Q: What is the target?

A: Segregation and condensation protein B from Hypnocyclicus thermotrophus, or possibly one domain of it.

Q: Here is the target sequence: MLNELEAILFLKAKDISMKELANFFELDIEDMKRALFQLKELRKDNGINVKIENEKVSLVTNPNCGEAVYRYFNPEVKPKKLSRAAFETLTIIAYNGPITKSEIEKIRGVNVDGVVSSLHEKKLVKVVGKAEKIGNPNLYEVTEDFCAYLNINSLEELPNYREIREKIKENQENKNNKDGEEIGKNKN

And the starting design, a 68-residue minibinder: MSEQRKLAIAAFLSLEALLAGKKPPKTLEEVERAVEEYAATTGGEMAKGMTPEDIEEIFDLVSADDDQ

Here is the predicted structure of the unmutated complex.
Amino acid sequence: MLNELEAILFLKAKDISMKELANFFELDIEDMKRALFQLKELRKDNGINVKIENEKVSLVTNPNCGEAVYRYFNPEVKPKKLSRAAFETLTIIAYNGPITKSEIEKIRGVNVDGVVSSLHEKKLVKVVGKAEKIGNPNLYEVTEDFCAYLNINSLEELPNYREIREKIKENQENKNNKDGEEIGKNKN
Amino acid sequence: MSEQRKLAIAAFLSLEALLAGKKPPKTLEEVERAVEEYAATTGGEMAKGMTPEDIEEIFDLVSADDDQ
């Protein structure tokens, strides 16, 4: 079963719900979880790992291979060659995304059109939607190539990620109670 | 200085250390030095109006992980 499970995950190339797998193998959800966890443990030191998140399962590259994978698919991009301005902007997008260019400019205090365009060309950031503001500006996030660049599987692995994002949310709420912030902008 | 800028500087220092294969700054003096170096380069606008209290808040943020 574990080999068949791995083969299915490989060919699916996207996450699959645990319920879908349990139904296919005619297992209850607890037995399916047990098999998936066993497969994850078997693969933990391999180049391909099992990711289990939000009741969904997928195959992912091991984070310790991320730099090599990034270089292979991005041979003209050299991560240690990013300008300091590009790295600052990339960091803001990583911790604050989804975010618009004007929001990045508010934090940085300078125009970011060129830097964001460069990061997009390097496939480190992508457009993920449009903001509900005048002009419907693009919303940016970092990409899976960014995660490979850092040898991580998800943004949760960024240093201080949870703490900093919680503070970002708290500060937006606190500013609604102080001068100069918009009232009721709790989530949009 | 704005809270969003403090958070962005804390994130930058944390991520820069990770990419360099170094431990994040662990003491207030180390954070002060890192912030001063950041401000002296392309980060001058981000660091504009920084106070000693701002540096202490950045220190608290970057040291919160118990040195992971």

Where do they meet?

A: On a mostly helical target surface, where nonpolar residues such as Phe87, Ile107, Leu150 and Pro159 lie among charged ones, including Arg84, Glu88 and Lys167. The binder's first helix makes most of the contacts, helped by two more helices and a loop. All structures and binding effects here are computed, not measured.

Q: In the first trial, do the binder mutations p.Glu3Asn and p.Ser14Tyr improve or spoil binding?

A: They are predicted to spoil it badly. In the starting design, binder Glu3 rests against target Asn171, while binder Ser14 touches target Pro159 and hydrogen-bonds to Asn160. The mutant cannot be placed reliably on the target. Tyrosine may be too bulky there, but either mutation could be responsible.

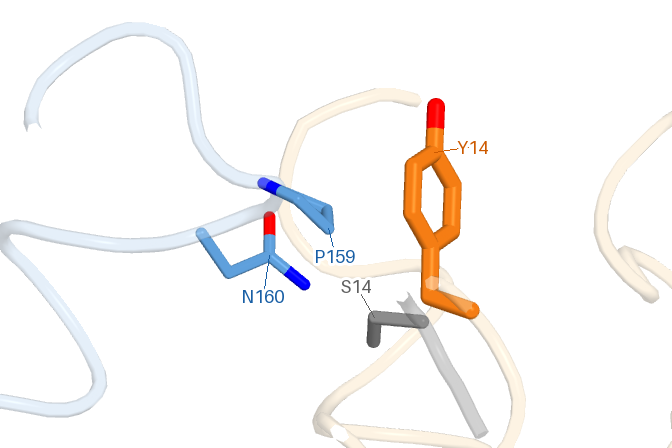
The p.Ser14Tyr site by target Pro159 and Asn160, with the old side chain gray, the new one orange and target residues blue. The close-ups each come from a single predicted structure, whose polar contacts are dashed; the text goes by what most predictions agree on, which may be fewer bonds.

Q: Are p.Leu7Gln and p.Thr42Gln harmful or helpful to the complex?

A: Very harmful, by prediction. Binder Leu7 lies against target Ile164, Lys167 and Ile168, and binder Thr42 against target Arg84. Again, no dependable arrangement emerges. A polar amide probably suits those isoleucines poorly, though the loop mutation may contribute. The starting design remains the incumbent, the best so far.

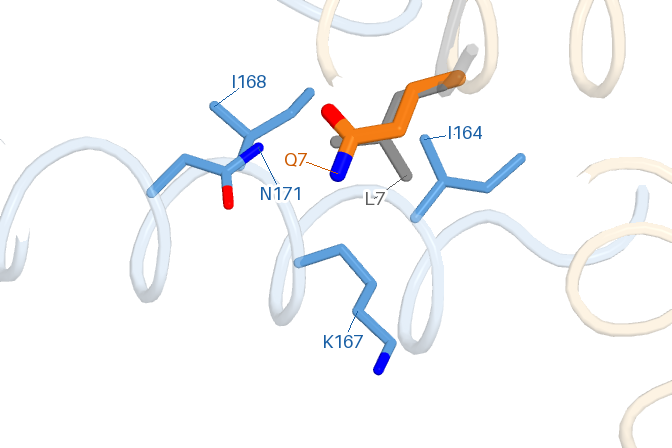
The p.Leu7Gln site, with target Ile164, Lys167, Ile168 and Asn171.

Q: How would p.Leu61Ala change engagement with the target?

A: It strengthens predicted engagement and gives a new incumbent. In the binder's third helix, alanine touches target Lys167 just as leucine does, while binder Leu7 loses contact with target Ile164. These contacts do not explain the gain.

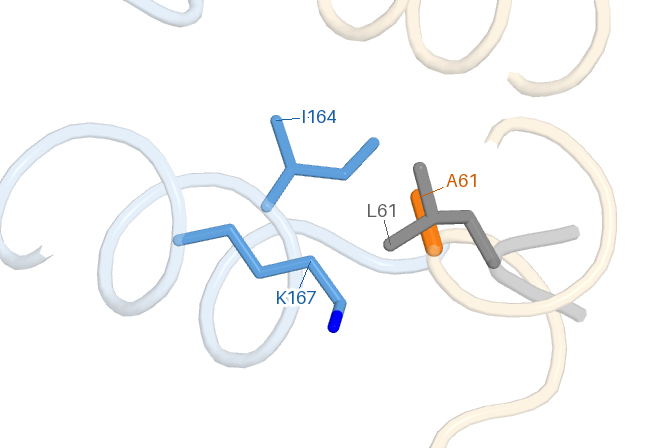
The p.Leu61Ala site, with target Ile164 and Lys167.

Q: Does p.Phe12Tyr tend to improve binding or spoil it?

A: It seems to do neither in the model, so it is not kept. Binder Phe12, in the first helix, sits against target Arg84, Phe87 and Glu88. Tyrosine keeps the last two, and binder Met46 picks up target Ile107. The shared aromatic ring probably does the work, with no evident benefit from the hydroxyl.

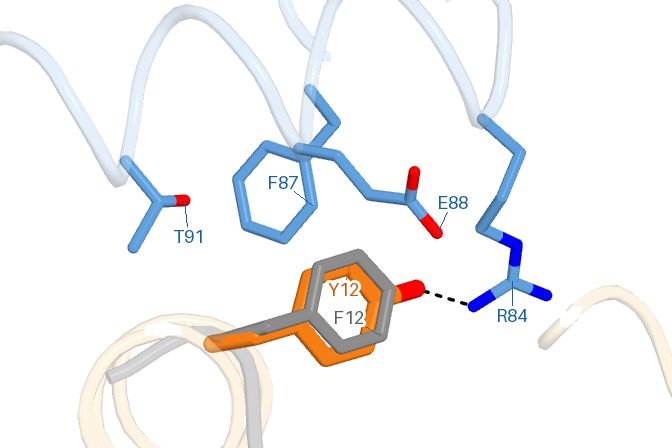
The p.Phe12Tyr site, with target Arg84, Phe87, Glu88 and Thr91.

Q: Is p.Leu19Gln helpful or harmful?

A: Neither; it is predicted to be roughly neutral, and the incumbent stays. Binder Leu19, further along that helix, contacts target Phe87 and Leu150. Glutamine keeps Phe87 and trades Leu150 for a hydrogen bond to target Tyr149, while binder Glu16 loses contact with Phe87. The new bond may offset the lost packing.

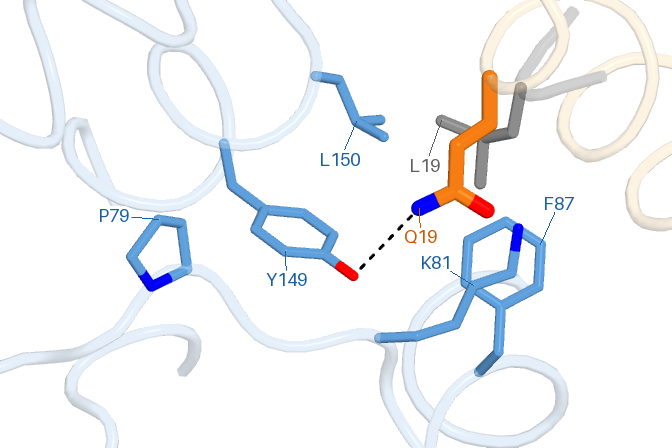
The p.Leu19Gln site, with target residues including Phe87, Tyr149 and Leu150.

Q: What would p.Met46Gly do to engagement?

A: It weakens computed engagement greatly and is discarded. Binder Met46 reaches from the loop to target Glu88 and Arg108, whereas glycine makes no lasting contact. Binder Glu16 also loses target Phe87, and binder Asp65 comes near the similarly charged target Glu163. Removing methionine probably both strips away packing and loosens the loop.

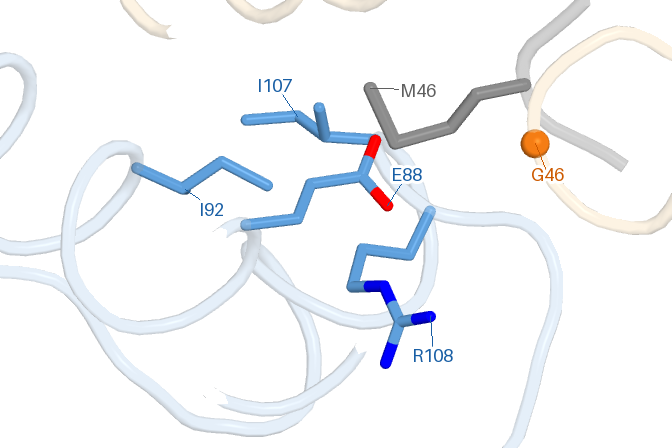
The p.Met46Gly site, with target Glu88, Ile92, Ile107 and Arg108.

Q: Do p.Leu7Glu and p.Glu45Leu improve or spoil binding?

A: They are expected to spoil it severely, so neither is kept. At binder position 7, glutamate retains target Lys167 but loses Ile168. In the loop, binder Glu45 only grazes target Arg108 and Gly109, and leucine finds no stable partner, although binder Met46 gains target Ile107. Both polar replacements of Leu7 accompany large losses, suggesting a need for a hydrophobic side chain, but neither is tested alone.

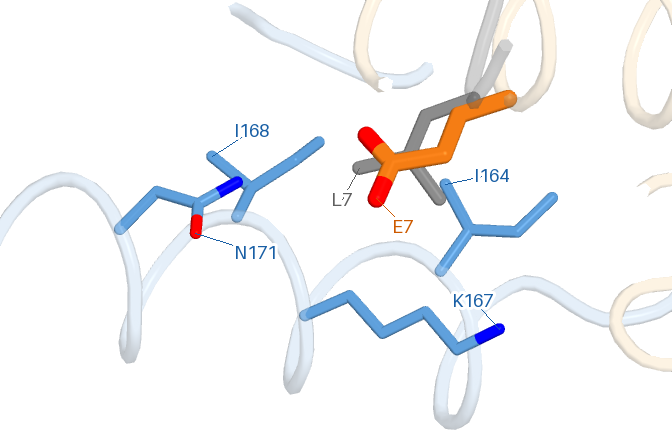
The p.Leu7Glu site, with target Ile164, Lys167, Ile168 and Asn171.

Q: Are p.Gln4Glu and p.Ser14Leu harmful or helpful together?

A: Helpful, the predictions say, and both enter the incumbent. Binder Glu4 keeps glutamine's contact with target Ile107 and adds a salt bridge to Lys175. Binder Leu14 gives up serine's hydrogen bond but packs against target Pro159 and Asn160. Elsewhere, binder Leu19 gains target Tyr149, the backbone of binder Ala61 hydrogen-bonds to Asn160, and binder Glu16 loses target Phe87. Charge pairing and nonpolar packing are both plausible causes, and the credit cannot be divided.

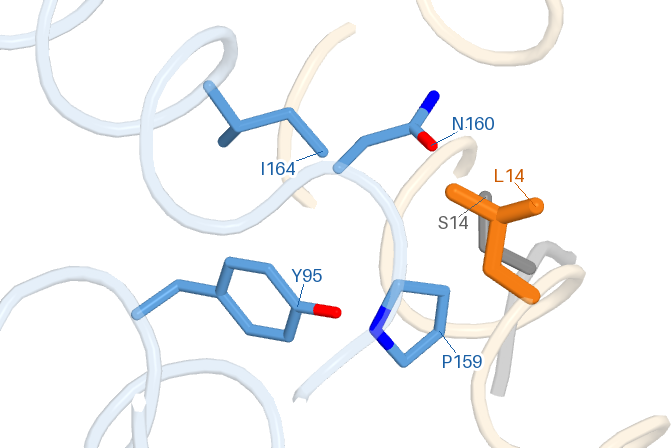
The p.Ser14Leu site, with target Tyr95, Pro159, Asn160 and Ile164.

Q: How would p.Gly44Ser alter engagement?

A: It strengthens modelled engagement and is carried forward. Binder Gly44, in the loop, has no persistent partner; serine hydrogen-bonds to target Glu88 and touches Arg108. Binder Thr42 also bonds to Glu88, binder Glu4 bonds to target Asn171, and binder Arg5 gains target Ile107, while binder Ala8 loses target Ile92. A small hydroxyl suits a carboxylate partner and may steady the loop.

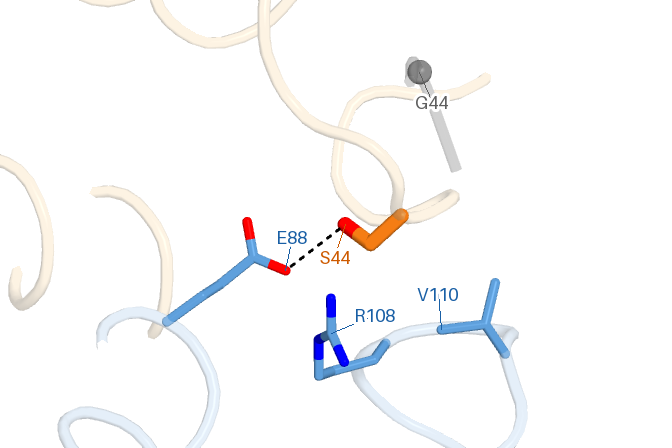
The p.Gly44Ser site, with target Glu88, Arg108 and Val110, and the old binder laid onto the new pose.

Q: Does going back with p.Ala61Leu improve or spoil binding?

A: Apparently neither, by prediction, so alanine stays. Both binder residues hydrogen-bond to target Asn160 through the backbone, which needs no particular side chain. Leucine adds contact with target Lys167, while binder Leu15 loses target Pro159. Alanine's earlier advantage may depend on the surrounding sequence.

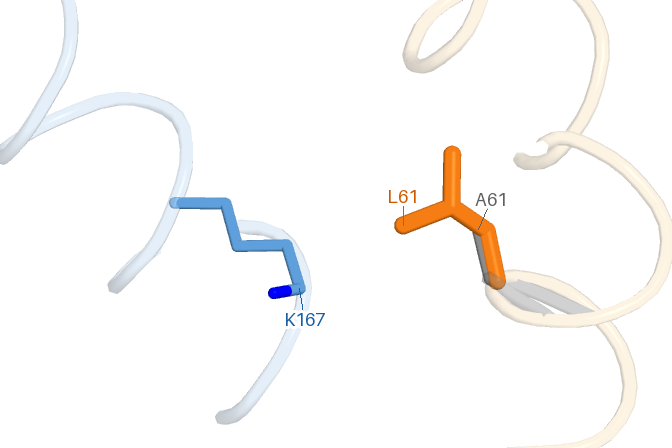
The p.Ala61Leu site, with target Lys167 and the old binder laid onto the new pose.

Q: Is p.Asp65Ala harmful or helpful?

A: Roughly neutral in the model, and not adopted. Binder Asp65, in the third helix, sits against target Glu163, pairing two negative charges. Alanine removes that pairing and only brushes target Asn160. However, binder Leu15 loses target Pro159, and binder Glu16 loses its salt bridge to target Arg84. Those losses may cancel any relief from repulsion.

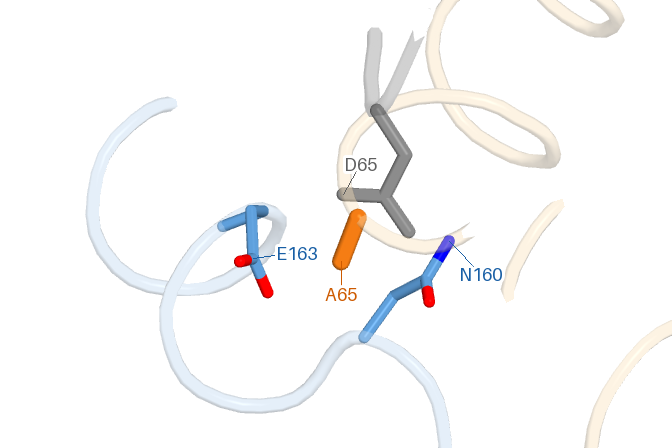
The p.Asp65Ala site, with target Asn160 and Glu163.

Q: How would p.Glu16Tyr change engagement?

A: It weakens predicted engagement, so the incumbent stands. Binder Glu16, in the first helix, forms a salt bridge with target Arg84; tyrosine leans on target Phe87 instead. The binder loop also loses Thr42's bond to target Glu88 and the contacts of Ser44 and Glu45 with target Arg108, despite new packing elsewhere. A neutral ring seems a poor substitute for a charge partner.

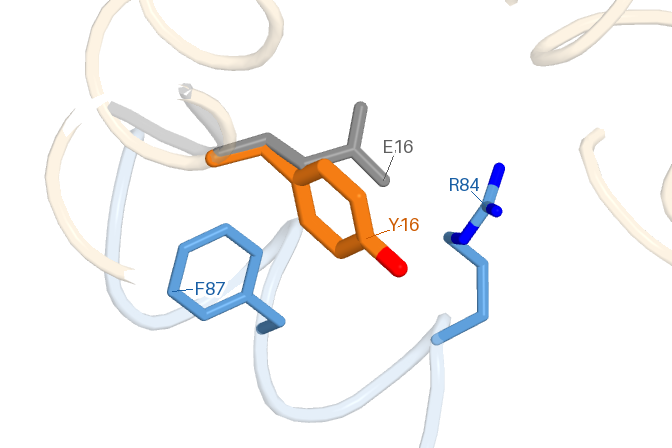
The p.Glu16Tyr site, with target Arg84 and Phe87.

Q: Do p.Tyr38Met and p.Thr41Ser tend to improve or spoil binding?

A: They tend to spoil it in the predictions and are dropped. In the binder's second helix, Tyr38 hydrogen-bonds to target Glu88, and Thr41 to target Arg84. Methionine still touches Glu88 without that bond, and serine hardly reaches Arg84. Among other shifts, binder Thr42 also loses its bond to Glu88. The thinner polar network probably matters, but neither mutation can be singled out.

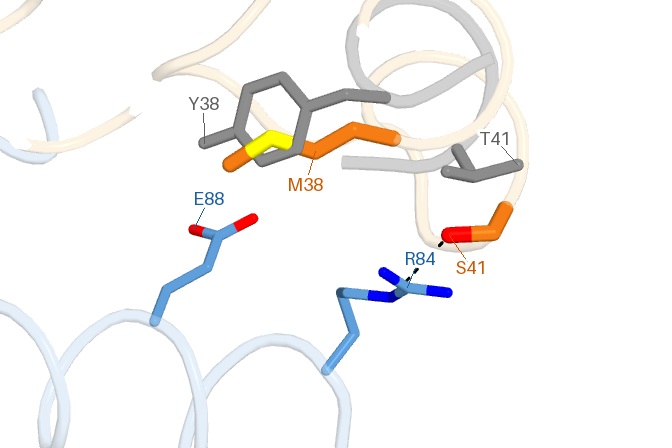
The p.Tyr38Met and p.Thr41Ser sites, with target Arg84 and Glu88.

Q: Is p.Leu19Gln helpful or harmful on the present incumbent?

A: Neither; the prediction is again about level, and leucine stays. Binder Leu19 now contacts target Phe87, Tyr149 and Leu150. Glutamine keeps Phe87 and Leu150 and hydrogen-bonds to Tyr149. The position appears to accept either chemistry, perhaps because tyrosine offers both a ring and a hydroxyl.

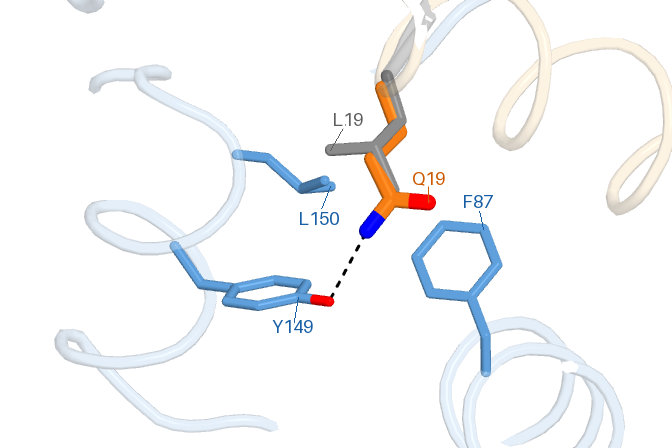
The p.Leu19Gln site, with target Phe87, Tyr149 and Leu150.

Q: How would p.Glu16Tyr and p.Ala61Leu together affect engagement?

A: They weaken it, according to the model. Binder Tyr16 touches target Arg84 and Phe87, replacing the salt bridge with a hydrogen bond to Arg84. Binder Leu61 keeps the backbone bond to target Asn160 and adds Lys167. Since p.Ala61Leu alone is about neutral and p.Glu16Tyr alone is unfavorable, the tyrosine is the likelier cause, even with its hydrogen bond.

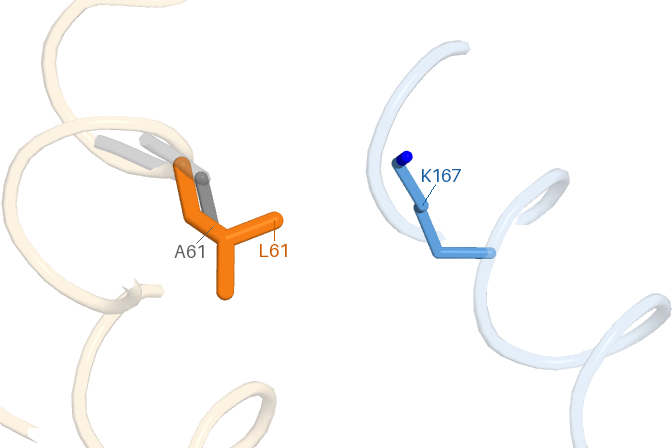
The p.Ala61Leu site, with target Lys167.

Q: Which design is best overall?

A: The one carrying p.Gln4Glu, p.Ser14Leu, p.Gly44Ser and p.Leu61Ala. It is predicted to do far better than the start, with a confidently modelled interface.

Its sequence is: MSEERKLAIAAFLLLEALLAGKKPPKTLEEVERAVEEYAATTGSEMAKGMTPEDIEEIFDAVSADDDQ

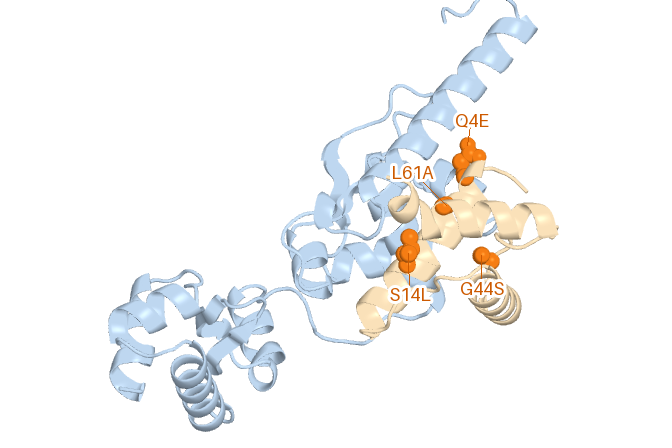
The whole final complex, with the target pale blue, the binder pale orange and side chains that differ from the start as orange spheres.

Q: What does this target want from a binder?

A: The predictions favor a first helix with a hydrophobic face: binder Leu7 against target Ile168, an aromatic residue at binder position 12 and Leu15 against target Phe87, and binder Leu14 against target Pro159. They favor acidic partners for the target's positive charges, with binder Glu16 meeting Arg84 and binder Glu4 meeting Lys175, although Glu4 and Leu14 are supported only as a pair.

Around target Glu88 and Arg84, they favor hydroxyls from binder Tyr38, Thr41, Thr42 and Ser44, with binder Met46 packing nearby on target Ile107 and Arg108. Binder positions 19 and 65 tolerate the alternatives tried, as does 61 in the final design.

The predictions argue against glycine at binder position 46 and tyrosine at 16. Less certainly, because these come from paired mutations, they argue against polar residues at 7, tyrosine at 14 and giving up the hydrogen bonds at 38 and 41.